Student: The target is an archaeal HTH arsR-type domain-containing protein: MLTLSFSTLPELARLLSLLGNEQRLAVLGAITVEEKYAREIAEELGISRPLAAIYLRQLEKLGLAEGASLTSDEPPYLRRYYRAVPFEVVLNLDVITSLKRSKDETG

The starting nanobody is: EVQVVESGGGLVQPGGSLRLSCAASGFTFDPDDIRWGWYRQAPGNQHERVAIISLGIVIHYPDSVKGRFTISRDNAKNTGYLQMNSLKSEDTAVYYCAARNFKTGDQEYWGQGTQVTVSS

The two are predicted to dock like this:
Amino acid sequence: MLTLSFSTLPELARLLSLLGNEQRLAVLGAITVEEKYAREIAEELGISRPLAAIYLRQLEKLGLAEGASLTSDEPPYLRRYYRAVPFEVVLNLDVITSLKRSKDETG
Amino acid sequence: EVQVVESGGGLVQPGGSLRLSCAASGFTFDPDDIRWGWYRQAPGNQHERVAIISLGIVIHYPDSVKGRFTISRDNAKNTGYLQMNSLKSEDTAVYYCAARNFKTGDQEYWGQGTQVTVSS
């Protein structure tokens, strides 16, 4: 279980912007129960494969999806499948009032 | 060639603090494409994920370090950091930094590790 946290309002806004995309949330939902290839996710959601790949990469950057490559004897010889990583976000007024408006380097 | 180098390890008494640094070089660098992670391995154990930061968002602290360890990054210096406070003997391990550049593929680059020893 991941617990997402942030130290500034811009970081919170970025997280909410990334999560506040209906299709990206649908991608997470599609891989919660079982691992899938990007093609399967695209077909299930009715979106293009390149768009599904973009959403998956964004989720992977946050650690909310994990991808692994699998070799095959048939084309495509190398495929990447994805699964969701369980996570939690706590958002309330205490969290918001504790955040800085801009980020300084921590040293 | 891509290199990742940790520093800042050492011997410290229980309750003490250390700050680990992780310098990456050889990347074509966009801070929004870099994920930084700290991992640790005690003798006889597998790697434990200690902290991960991506897009300026901390995405993991296990319960064993939550509230005591803080991950951060300095994008101008291409460096990740792990501030470790209130250290316990259970924190004794080799600490590894890992960095992945999502622009350049799936490769995650690991440093060689820095020893942290917490002992009275």

Every structure here is a model, so each effect on binding is a prediction, not a measurement.

How would you characterise the binding outcome of D32Q+D33Y+F102Y?

Tutor: Impaired binding is predicted. The binder's CDR1 residues Asp32 and Asp33 form salt bridges with target Arg14 and Lys61, while its CDR3 Phe102 rests against target Glu60 and Lys61. The variant cannot be placed reliably; losing negative charge beside a basic patch may contribute.

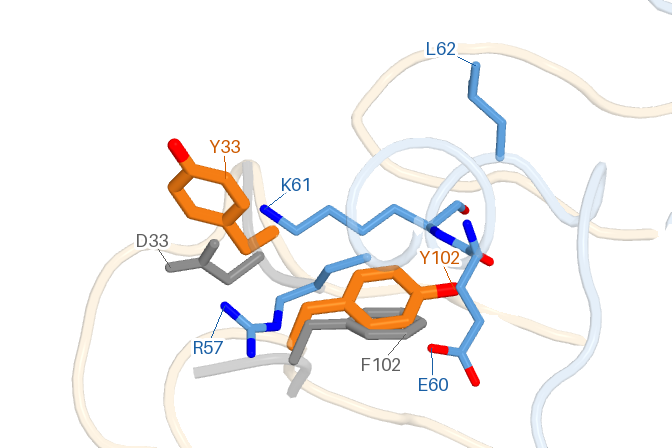
F102Y+D33Y overlaid on the earlier pose, with old side chains gray, new ones orange, and target Arg57, Glu60, Lys61 and Leu62 blue. Here and below, any dashes link polar atoms that lie close in one sampled model; only those that persist from model to model count as bonds in the text.

Student: In what direction, if any, would V58T+D106E move binding?

Tutor: Upward, in the prediction, making this the running best. Binder Thr58 in CDR2 keeps valine's backbone hydrogen bond with target Ser5. In CDR3, Glu106 retains the salt bridge to target Arg80 and adds a hydrogen bond to target Ser69, perhaps through its longer reach. CDR2 packing also shifts, so the credit is unclear.

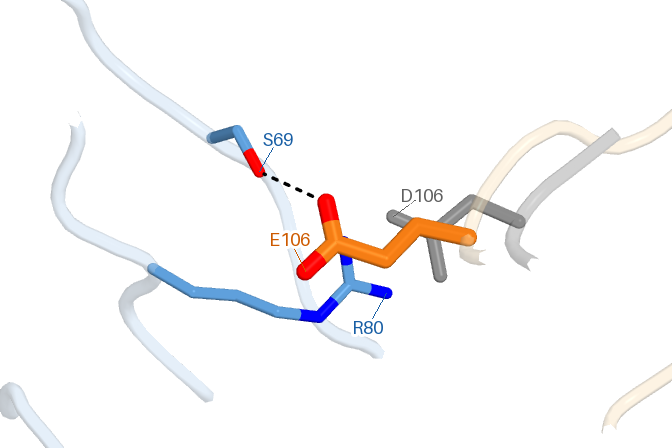
D106E beside target Ser69 and Arg80.

Student: Tell me plainly whether G56Q+R100W helps or harms.

Tutor: It harms predicted binding greatly, leaving no dependable pose. Binder Gly56 only grazes target Glu11, but binder Arg100 pairs with target Glu60, a salt bridge that neutral, bulky tryptophan cannot make.

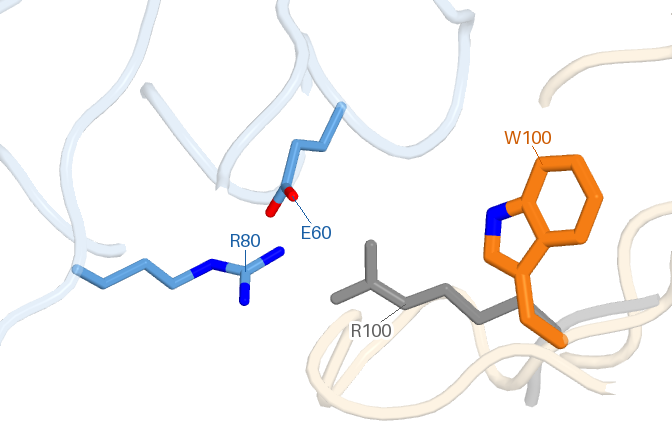
R100W overlaid on the earlier pose, near target Glu60 and Arg80.

Student: What would you anticipate from L55Q+I57F+Y61L?

Tutor: A steep predicted decline. In the running best, Leu55 lies against target Arg14 and Lys61, Ile57 against target Phe6, Arg14, Leu15 and Leu62, and Tyr61 against target Leu2. The new contacts are uncertain, but altered polarity and shape may spoil this CDR2 fit.

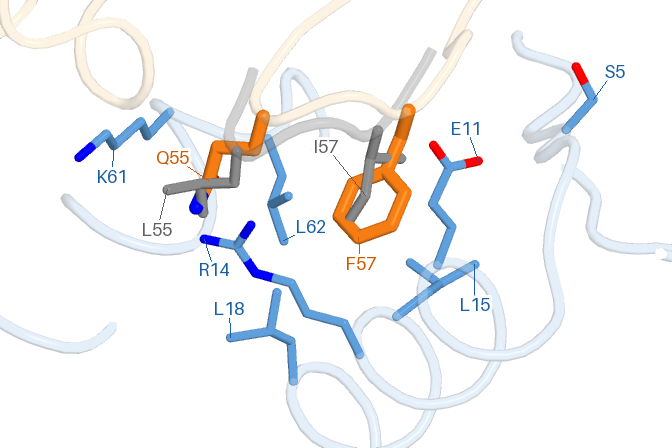
I57F+L55Q near target Arg14, Leu15, Lys61 and Leu62.

Student: How would you characterise S54D+Y61V+R100T?

Tutor: Severely impaired binding is expected, with no reliable placement. Binder Ser54 hydrogen-bonds to the backbone of target Lys61, where a charged aspartate may fit poorly. The binder also gives up Tyr61's ring against target Leu2 and Arg100's charge opposite target Glu60.

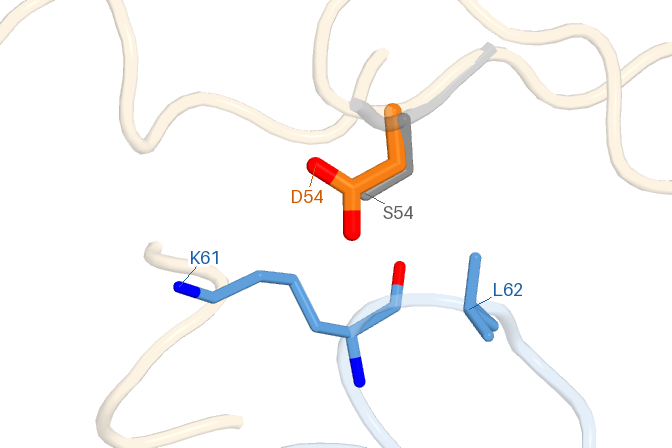
S54D overlaid on the earlier pose, near target Lys61 and Leu62.

Student: Which way, if any, would L55Y+I57V+T58S move binding?

Tutor: Sharply downward, by prediction, and the pose is unresolved. Binder Tyr55 may crowd target Arg14 and Lys61, while binder Val57 may underfill isoleucine's place by target Leu15 and Leu62. Serine could in principle keep the backbone bond to target Ser5.

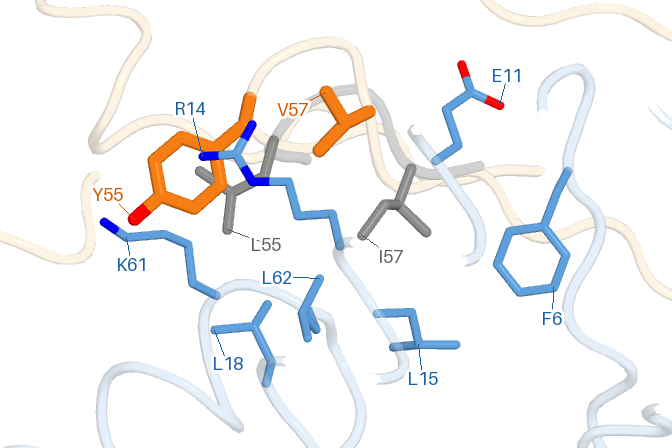
L55Y+I57V overlaid on the earlier pose, near target Arg14, Leu15, Lys61 and Leu62.

Student: Does T58V+K103A+E106L help or harm?

Tutor: It harms modelled binding. Binder Val58 keeps the bond to target Ser5, and Ala103 loses only a faint touch on target Arg57. Binder Leu106 still leans on target Arg80 but loses the salt bridge and the hydrogen bond to target Ser69, probably the main cost.

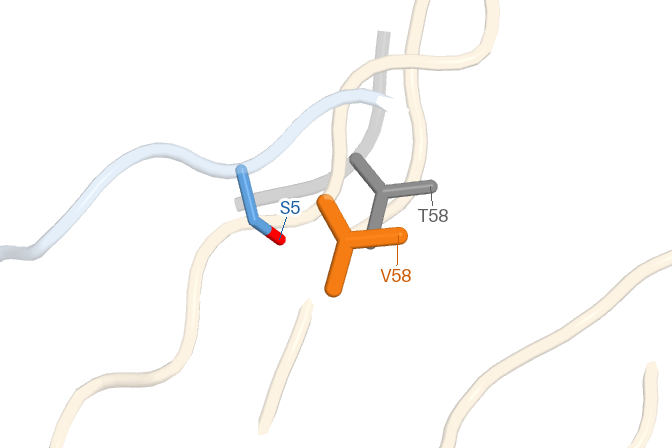
T58V beside target Ser5.

Student: What would you expect from I59G+Q107E+E108D?

Tutor: A predicted improvement, and a new running best. Binder Gln107 has no lasting contact, whereas Glu107 hydrogen-bonds to target Ser69 and forms a salt bridge with target Arg80. Binder Glu106 now holds that arginine through packing and a backbone hydrogen bond. These gains may offset Gly59 giving up most of isoleucine's packing against target Leu2 and Leu4. Binder position 108 stays unengaged.

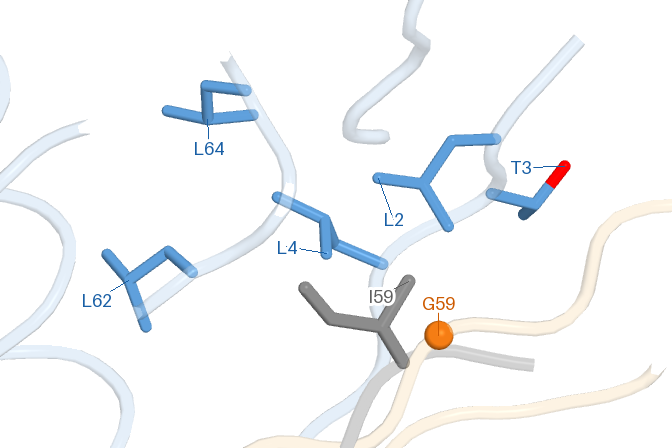
I59G near target Leu2, Thr3 and Leu4.

Student: Characterise the outcome of I52M+I57Q+R100K.

Tutor: Heavily impaired binding is predicted, without a trustworthy pose. Binder Ile52 contacts target Leu2, and Ile57 meets target Glu11, Leu15 and Leu62, a largely greasy patch that may disfavor glutamine. Lysine keeps binder Arg100's charge but may pair differently with target Glu60.

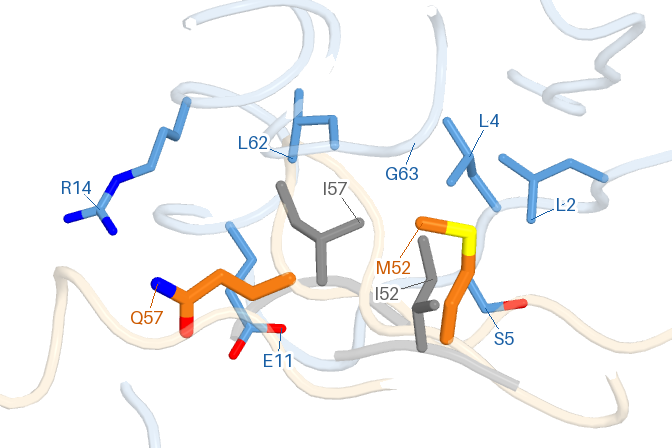
I57Q+I52M overlaid on the earlier pose, near target Leu2, Glu11 and Leu62.

Student: In what direction, if any, would T58L+E106W take binding?

Tutor: Far downward in the model, with the placement uncertain. Leucine lacks binder Thr58's beta-branching, which may support backbone pairing with target Ser5. Tryptophan replaces an acid with a large ring beside target Arg80.

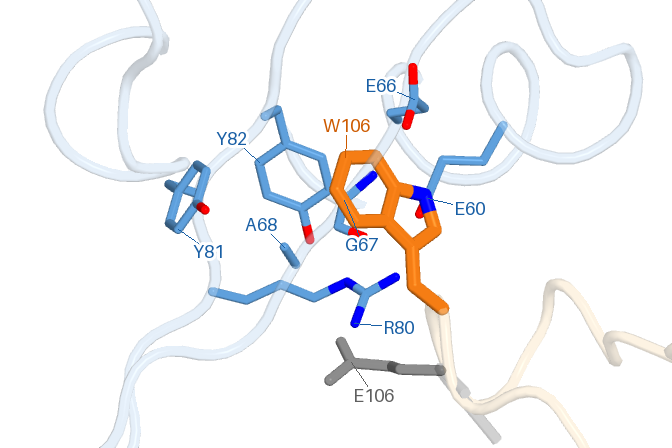
E106W overlaid on the earlier pose, near target Glu60, Arg80 and Tyr82.

Student: Plainly, does T58D+Y61L+R100S help or harm?

Tutor: It harms computed binding badly, and no clear pose emerges. Serine cannot reproduce binder Arg100's salt bridge with target Glu60. Aspartate may suit the pairing with target Ser5 poorly, and leucine replaces the ring against target Leu2.

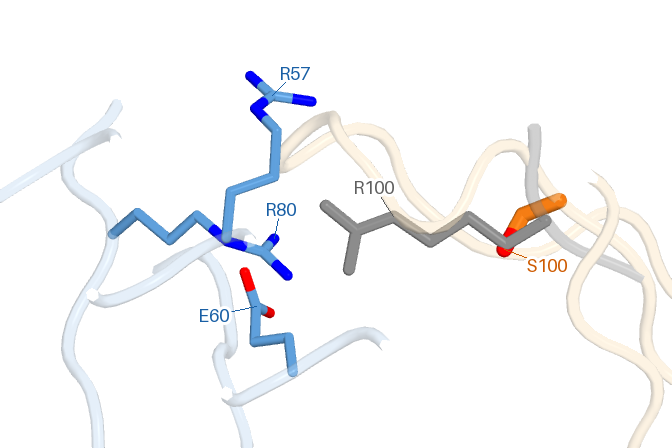
R100S overlaid on the earlier pose, near target Arg57, Glu60 and Arg80.

Student: What do you anticipate for S54A+Y61R+G105S?

Tutor: An improvement in predicted binding, so this becomes the running best. Binder Ala54 trades serine's hydrogen bond for packing against target Lys61. Binder Arg61 leaves target Leu2 and just brushes Met1, Ser105 loses glycine's slight touch on target Arg57, and Asp33 loses its salt bridge to target Lys61. These contacts do not explain the gain.

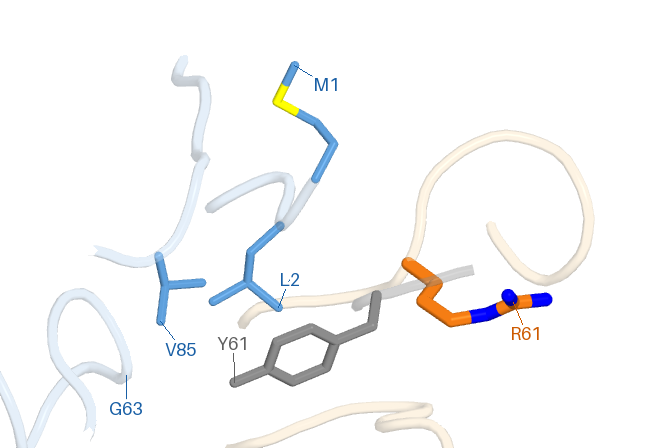
Y61R near target Met1 and Leu2.

Student: How would you characterise T58V+R61Y+N101D?

Tutor: Essentially unchanged binding is predicted, so the running best stands. Binder Val58 keeps the backbone bond to target Ser5, Tyr61 returns to target Leu2, and position 101 makes no stable contact either way. This suggests binder Thr58 and Arg61 are not essential.

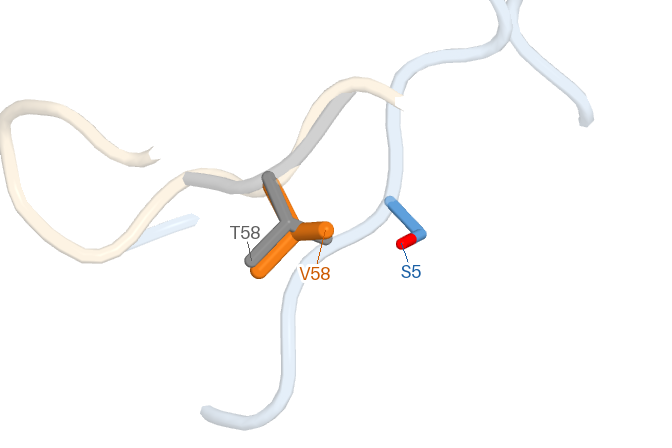
T58V next to target Ser5.

Student: Which way, if any, would G59R+F102L+S105D move binding?

Tutor: Steeply downward, by prediction, with no settled pose. Binder Phe102 spans target Arg57, Glu60 and Lys61, which leucine may cover less well. Arginine may crowd the gap between binder Gly59 and target Leu2 through Leu4. Binder Ser105 has no steady contact to lose.

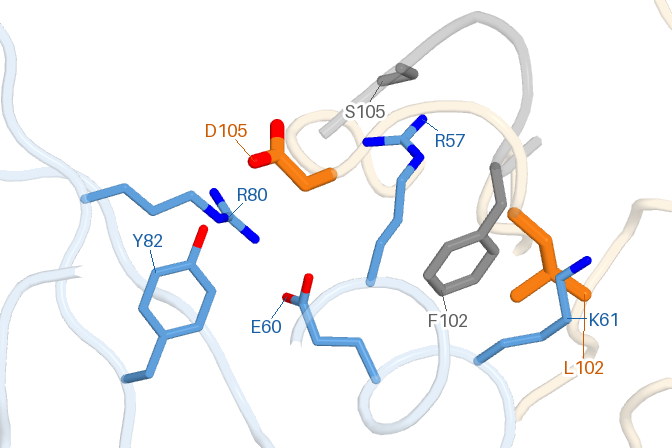
F102L+S105D overlaid on the earlier pose, near target Arg57, Glu60, Lys61 and Arg80.

Student: Does G56S+I57L+T104F help or harm?

Tutor: It harms predicted binding greatly. Binder Ser56 presses on target Glu11, which glycine only skims. Binder Leu57 keeps target Leu15 but exchanges Leu62 for Glu11, while binder position 104 remains unengaged. Isoleucine's shape may matter, though this round does not isolate it.

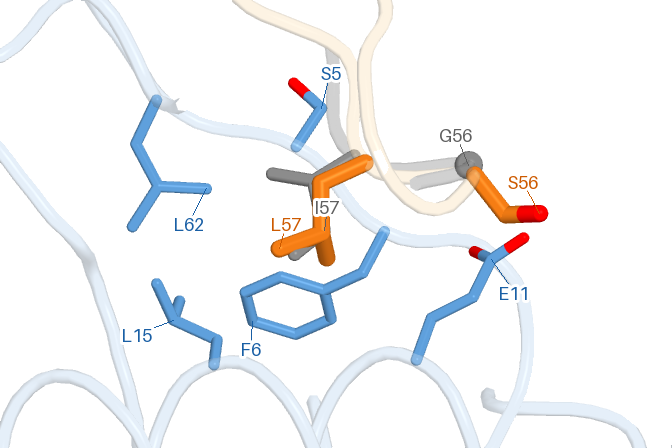
I57L+G56S near target Glu11, Leu15 and Leu62.

Student: What would you expect from G59K+F102R?

Tutor: A large predicted decline, with no credible placement. Arginine replaces binder Phe102's ring with a positive charge beside target Arg57 and Lys61, which may repel it. Lysine adds bulk where binder Gly59 skirts the target's N-terminal stretch.

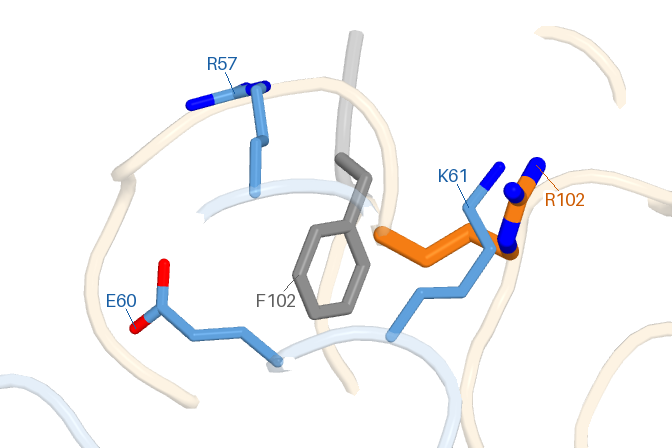
F102R overlaid on the earlier pose, near target Arg57, Glu60 and Lys61.

Student: Characterise the outcome of A54V+I57T+F102L.

Tutor: Strongly impaired binding is expected, and the pose is uncertain. Valine may be too large for binder Ala54's spot against target Lys61, and threonine too small and polar for target Leu15 and Leu62. The binder also loses Phe102's ring.

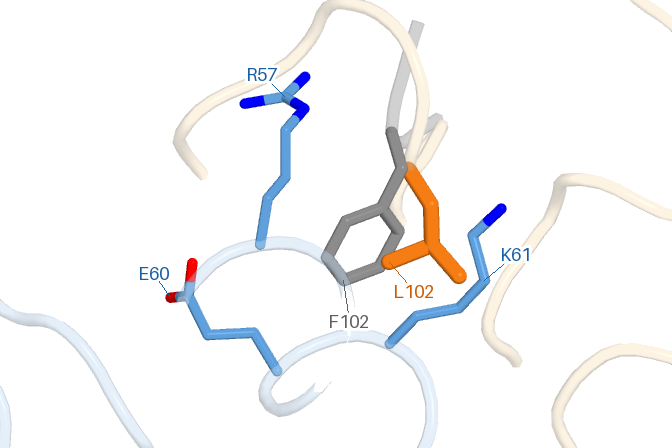
F102L overlaid on the earlier pose, near target Arg57, Glu60 and Lys61.

Student: Which design is best overall?

Tutor: The one carrying S54A+V58T+I59G+Y61R+G105S+D106E+Q107E+E108D. It is predicted to bind far better than the start, with moderate confidence in its interface: EVQVVESGGGLVQPGGSLRLSCAASGFTFDPDDIRWGWYRQAPGNQHERVAIIALGITGHRPDSVKGRFTISRDNAKNTGYLQMNSLKSEDTAVYYCAARNFKTSEEDYWGQGTQVTVSS

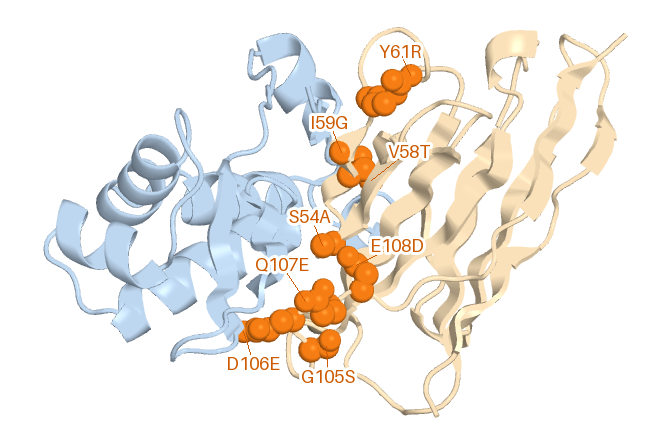
The final complex, with the target pale blue, the binder pale orange and changed side chains as orange spheres.

Student: What does this target want from a binder?

Tutor: Changes come in groups, so individual preferences are inferences. In the binder's CDR2, the predictions favor Ile57 against target Leu15 and Leu62, Leu55 and a small residue at 54 against target Lys61, and threonine or valine at 58 pairing with target Ser5. In CDR3, they favor Arg100 opposite target Glu60, Phe102 across target Arg57, Glu60 and Lys61, and glutamates at 106 and 107 around target Arg80 and Ser69.

They disfavor designs that replace binder Ile57, Arg100 or Phe102, even conservatively, put long basic side chains at 59, or make 106 hydrophobic.